Nanobody variants against 5-carboxymethyl-2-hydroxymuconate isomerase

The target was 5-carboxymethyl-2-hydroxymuconate isomerase from Rhodobacterales.

Target sequence: MPQADFSYSSQLTLDASAILATIETVVSAIDSGAGQCKGRAHPIKDTHHTHALLRLRMLNKPHRDDAFMQALLAELQTALTPLIPSPCILGIELGFLEPHYASTTLD

Starting nanobody, numbered sequentially rather than by an antibody scheme: QLQLVESGGGLVQAGGSMRLSCAASGTYFVLLMGWHRQAPGKQRELVAKILTRYTSYDDSVKGRFTISRDNTKNTVYLQMNSLKVEDTAVYYCAALDVDNGVRRYWGQGTQVTVSS

Every structure and every effect on binding described here came from computation, not from an experiment.

Round 1 changed F to Y at position 29, in the binder's CDR1, and predicted affinity turned out higher. The phenylalanine had rested against target P82. Tyrosine kept that contact, reached target L83 as well, and formed a hydrogen bond to the backbone of target A79. Its hydroxyl probably explained the gain, adding a polar anchor without giving up the ring against the proline. Y29 was carried forward.

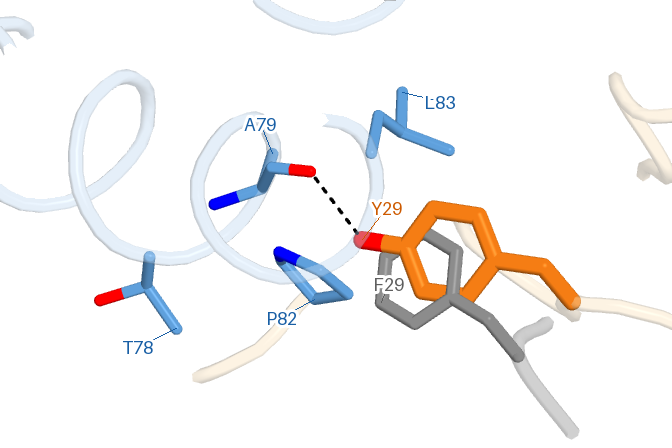
F to Y at position 29, with the old side chain in gray, the new one in orange, and target T78, A79, P82 and L83 in blue. Here and below, any dashes link polar atoms that lie close in one sampled model; the text goes by what most predictions agree on, which may be fewer bonds.

In round 2, the change from D to F at position 97, in CDR3, helped predicted binding. Neither side chain had a steady contact with the target, but there were shifts elsewhere. Binder Y54 gained a hydrogen bond to the backbone of target I30, and binder V98 and V102 settled against target L83 and A21, respectively, while binder L31 lost touch with target V26. The benefit may therefore have been indirect, through the way the loop sat. F97 was kept.

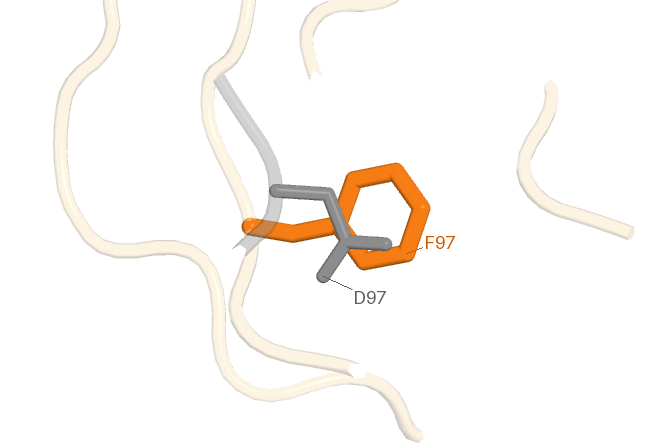
D to F at position 97, with no target residue close enough to be drawn.

Round 3 tried L to D at position 96. For binding to the target, this was predicted to be beneficial. Both residues only grazed target T25, so their own contacts did not explain the result. Binder L32 and V102 both picked up packing against that threonine, which suggested another indirect adjustment of the fit. D96 joined the best design so far.

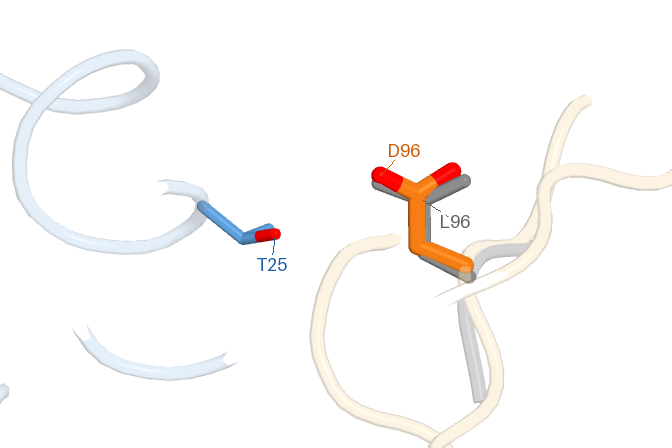
L to D at position 96, shown with target T25.

Round 4 changed V to W at position 102. The computed effect on binding, judged against the best design so far, was a large reduction. Valine had fitted against A21 and T25, one turn apart on a target helix, whereas tryptophan only brushed T25. Binder V98 gained contact with target A18, but binder L32 came away from target A29. The indole was probably too bulky to sit where the valine had, and V102 stayed.

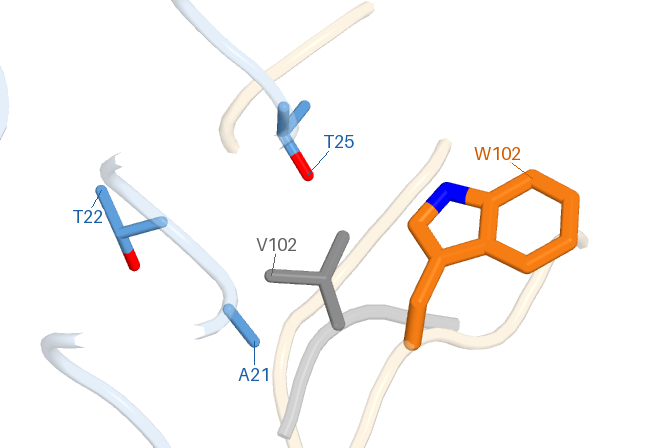
V to W at position 102, shown with target A21, T22 and T25.

Round 5 combined T to S at position 52, in CDR2, with D to H at position 96. Given this pair, modelled binding to the target rose. Serine did what threonine had done, hydrogen bonding to target E75 through both backbone and side chain and lying against target T78. Histidine, like the aspartate before it, hardly met target T25. The contacts offered no explanation, and neither mutation could be credited alone. Both were carried forward.

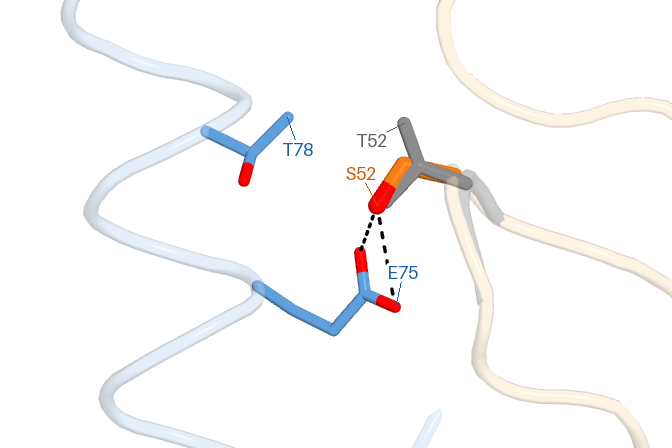
T to S at position 52, shown with target E75 and T78.

Round 6 changed N to Q at position 100, and predicted affinity turned out about the same. Both amides made only glancing contact with target D15, S17 and A18. An extra methylene apparently mattered little at this loosely engaged edge of the interface, and N100 was retained.

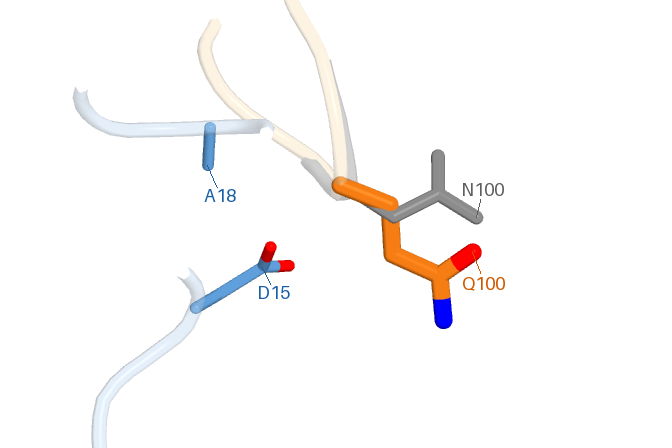
N to Q at position 100, shown with target D15 and A18.

In round 7, the change from V to S at position 98 hurt predicted binding badly. Serine kept the valine's contact with target L83 and added a hydrogen bond to target T22, which binder V102 now also touched. However, binder Y29 lost its hydrogen bond to the backbone of target A79, along with its packing against A79 and L83. The valine seemed to support a nonpolar cluster that held the tyrosine in place, and a new hydrogen bond was evidently poor compensation. V98 stayed.

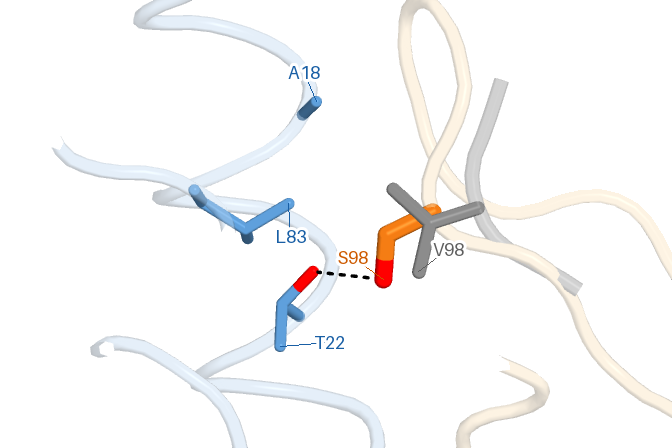
V to S at position 98, shown with target A18, T22 and L83.

Round 8 tried V to H at position 102, which was computed to be detrimental to binding. Histidine stayed against target A21 and formed a hydrogen bond to target T22, but gave up the valine's packing with target T25. The penalty was smaller than with tryptophan, which had held neither packing contact. Together, the two variants suggested that this stretch of helix suited a compact nonpolar side chain. The valine was again retained.

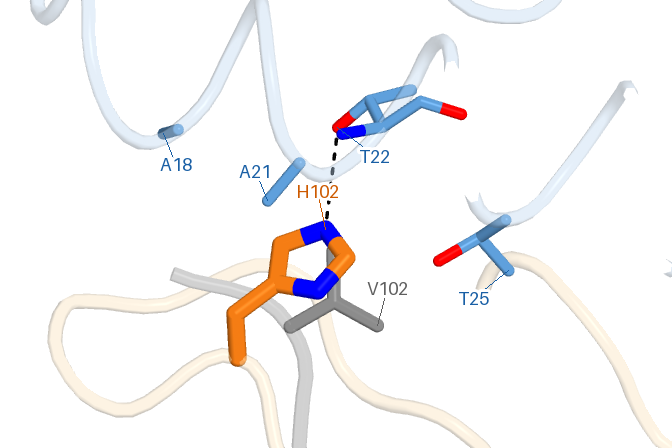
V to H at position 102, shown with target A18, A21, T22 and T25.

Round 9 changed G to M at position 101. Against the best design so far, the predicted effect on binding was roughly neutral. Glycine had skimmed target A18 and A21, and methionine skimmed only A18. The added side chain apparently found nowhere to bury itself, so its hydrophobicity bought nothing. The mutation was not kept.

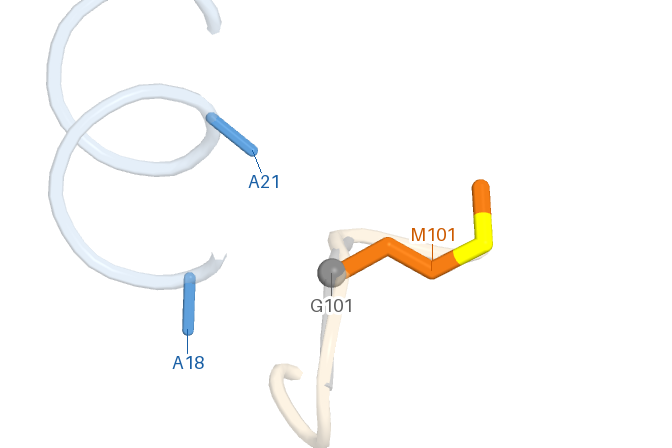
G to M at position 101, shown with target A18 and A21.

Round 10 changed L to M at position 31, in CDR1, and modelled binding dropped sharply. In the best design so far, leucine nestled among target T22, T25, V26 and A79, bridging two helical segments. Methionine held only V26. Although binder V102 gained contact with target T22, binder L32, L51 and S52 lost their packing against target T25, V26 and T78, respectively. The two side chains are similar in size and both nonpolar, so leucine's branched shape was probably what seated the binder. L31 stayed.

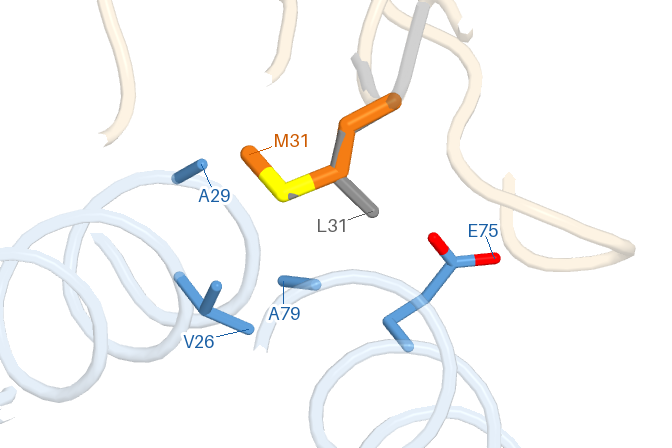
L to M at position 31, with the old binder laid onto the new pose and target V26, A29, E75 and A79 drawn.

Round 11 paired S to T at position 52 with R to P at position 103. For binding to the target, the pair was predicted to be strongly detrimental. Threonine preserved the serine's interactions with target E75 and T78, and position 103 had no stable contact before or after, so the contacts left the loss unexplained. Proline restricts the backbone and removes an amide hydrogen, which could have distorted CDR3, but its effect was not isolated. Neither mutation was kept.

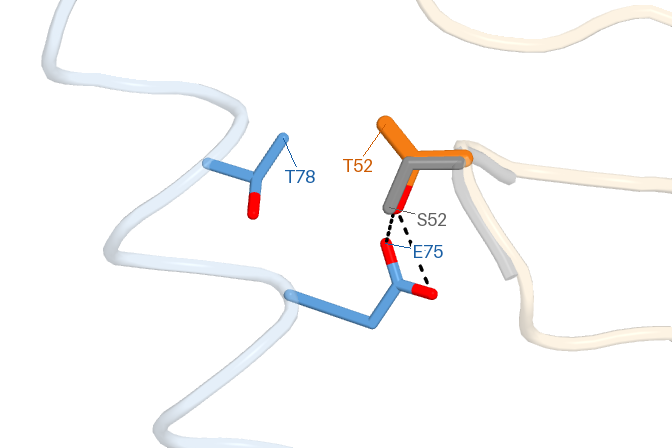
S to T at position 52, shown with target E75 and T78.

Round 12 combined Y to M at position 29 with N to H at position 100. The computed effect on binding, relative to the best design so far, was about neutral. Methionine still lay against target A79, P82 and L83 but lacked the tyrosine's hydrogen bond, and binder L31 lost contact with A79. Histidine engaged more closely than asparagine had, with a hydrogen bond to target D15 and a backbone-to-backbone one with target A18. A gain may have offset a loss, or both mutations may have mattered little. Y29 and N100 remained.

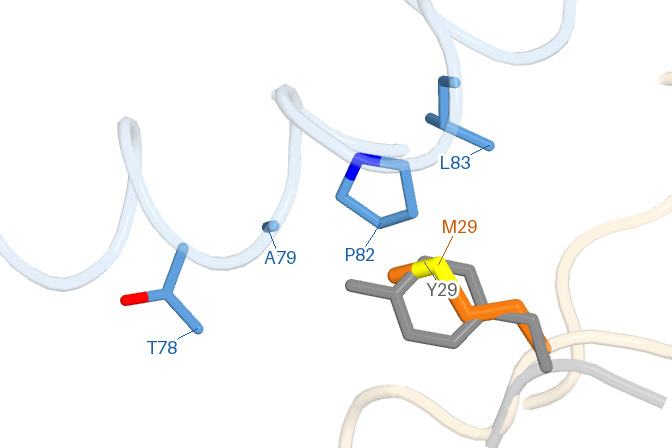
Y to M at position 29, shown with target T78, A79, P82 and L83.

Round 13 changed N to S at position 100, and predicted binding stayed about level. Serine made the same faint contacts with target D15, S17 and A18 as asparagine. With both a longer and a shorter polar side chain making little difference, this position looked tolerant. The best design so far was left as it was.

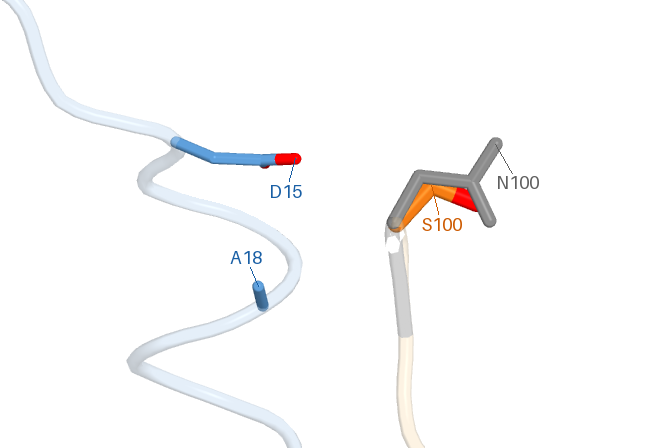
N to S at position 100, shown with target D15 and A18.

Round 14 tried L to Y at position 31, after which predicted affinity turned out much lower. Tyrosine lay against target T22 and T25 and hydrogen bonded to T25, but it lost the leucine's contacts with target V26 and A79. Binder Y29 switched its hydrogen bond from the backbone of target A79 to that of T78 and left target L83, while binder L32 left T25. The larger ring probably could not fit between the helices without displacing its neighbors. As with methionine, the result pointed to a need for leucine's shape, and L31 stayed.

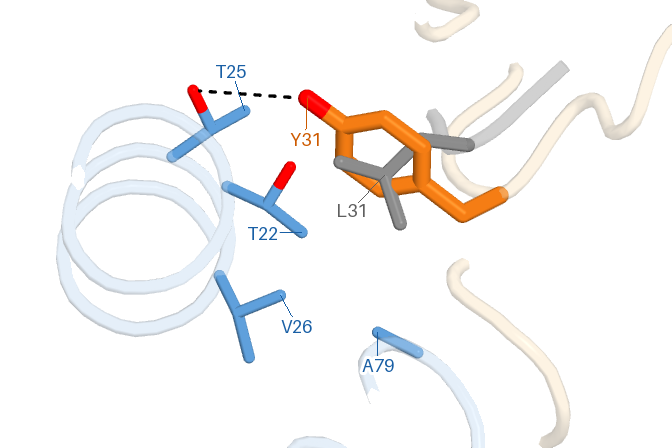
L to Y at position 31, shown with target T22, T25, V26 and A79.

In round 15, S to G at position 52 together with Y to Q at position 54 severely hurt modelled binding. Glycine lost the serine's hydrogen bonds to target E75 and its contact with target T78. Glutamine still rested against target I30 and E75, but without the tyrosine's hydrogen bonds to either. Binder K49 also lost its hydrogen bond to the backbone of target A29, and binder L31 and L51 came away from target V26 and I30, respectively. The CDR2 network seemed to have loosened as a whole, though the blame could not be divided between the mutations. Both were dropped.

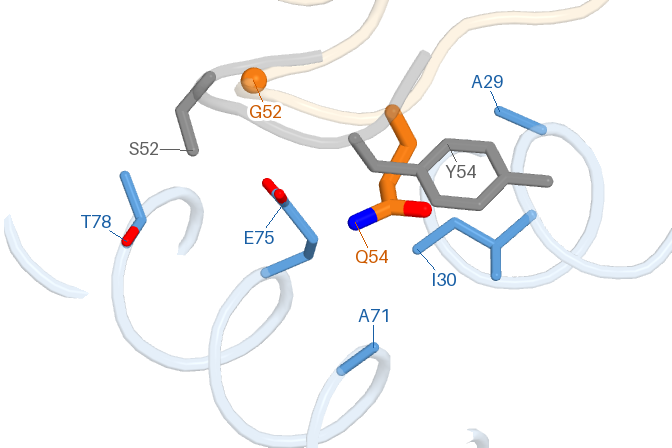
S to G at position 52 and Y to Q at position 54, shown with target A29, I30, A71, E75 and T78.

Round 16 changed R to G at position 53, which was predicted to be highly detrimental to binding. Arginine had used its backbone to hydrogen bond with target E75. The glycine variant could not be placed reliably on the target, so there were no new contacts to interpret. Glycine can make the same backbone bond in principle, but its flexibility may have cost the loop the shape needed to do so. R53 was retained.

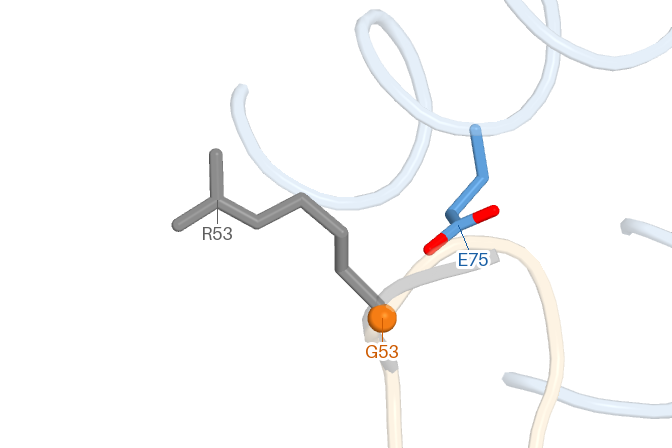
R to G at position 53, with the variant laid onto the earlier design's pose and target E75 drawn.

Round 17 paired S to T at position 52 with D to K at position 99. Judged against the best design so far, the expected effect on binding was a reduction. Threonine again kept the interactions with target E75 and T78. The aspartate had lightly touched target D15 and A18, while lysine made no lasting contact, so reversing the charge produced no salt bridge to D15. These small differences did not show which mutation was responsible, and neither was kept.

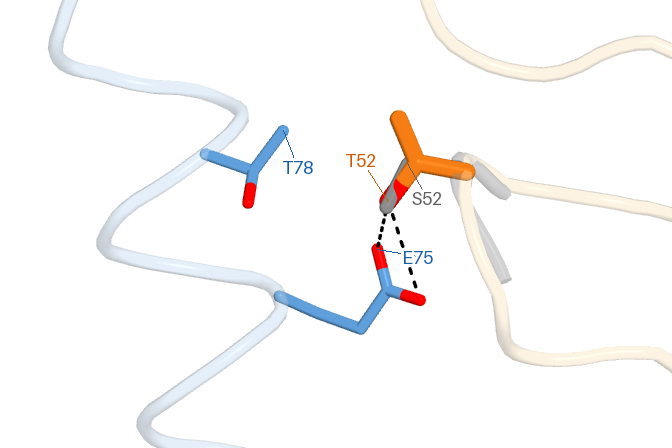
S to T at position 52, with target E75 and T78 drawn alongside.

Round 18 changed R to Y at position 53, and computed binding stayed roughly level. Tyrosine preserved the backbone hydrogen bond to target E75, leaned against target A74 and E75, and added a hydrogen bond to target T78. In exchange, binder S52 lost its side-chain hydrogen bond to E75, and binder Y54 lost its bond to the backbone of target I30. The gains and losses plausibly cancelled. Arginine itself did not appear essential, but it stayed.

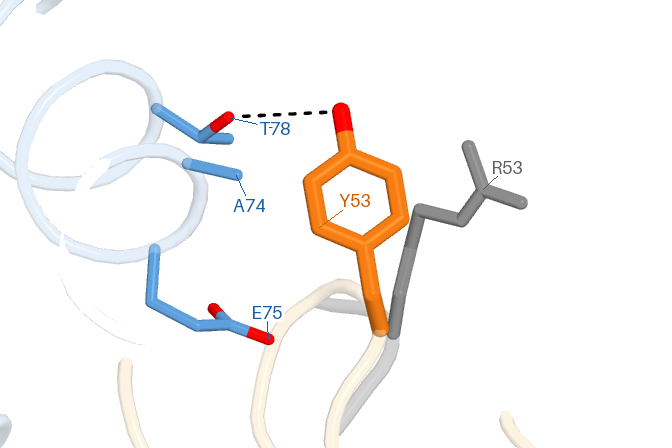
R to Y at position 53, shown with target A74, E75 and T78.

The best design overall was the one from round 5, carrying F to Y at position 29, T to S at position 52, L to H at position 96 and D to F at position 97. It was predicted to bind far better than the starting nanobody, and its interface was modelled with confidence.

Final sequence: QLQLVESGGGLVQAGGSMRLSCAASGTYYVLLMGWHRQAPGKQRELVAKILSRYTSYDDSVKGRFTISRDNTKNTVYLQMNSLKVEDTAVYYCAAHFVDNGVRRYWGQGTQVTVSS

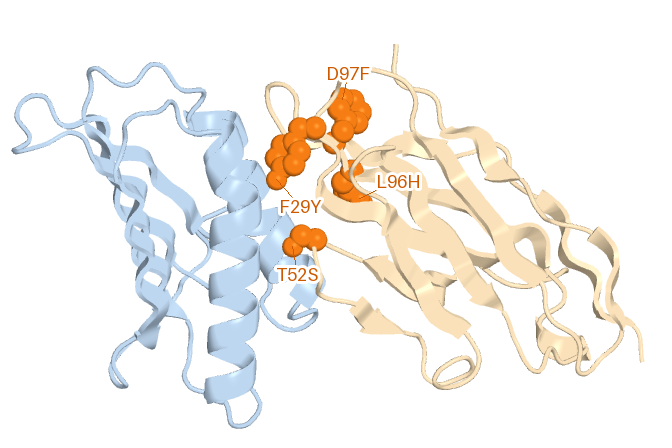
The whole final complex, with the target in pale blue, the binder in pale orange, and the side chains that differ from the start as orange spheres.

Taken together, the predictions favored closely fitted nonpolar side chains against the target's helices. That meant leucine at binder position 31, among target T22, T25, V26 and A79, with valine at 98 against target L83 and valine at 102 against target A21 and T25. Binder L32 and L51, which were never varied, extended this surface toward target A29 and I30. At binder position 29, tyrosine was preferred to phenylalanine, covering target P82 and L83 while bonding to the backbone of A79, although methionine was tolerated as part of a pair.

On the polar side, the predictions favored an intact CDR2 around target E75, with backbone hydrogen bonds from binder positions 52 to 54, a small hydroxyl side chain at 52, and arginine or tyrosine rather than glycine at 53. Binder K49 and Y54 tied this loop to the target backbone at A29 and I30. Binder positions 96 and 97 seemed to act indirectly, while 100 and 101 accepted the substitutions tried without benefit. The changes to avoid were methionine or tyrosine at 31, serine at 98, large rings at 102, glycine in the CDR2 turn and, less certainly, proline at 103 or lysine at 99. Where a new hydrogen bond came at the expense of the packing around positions 31, 98 or 102, the predictions favored keeping the packing.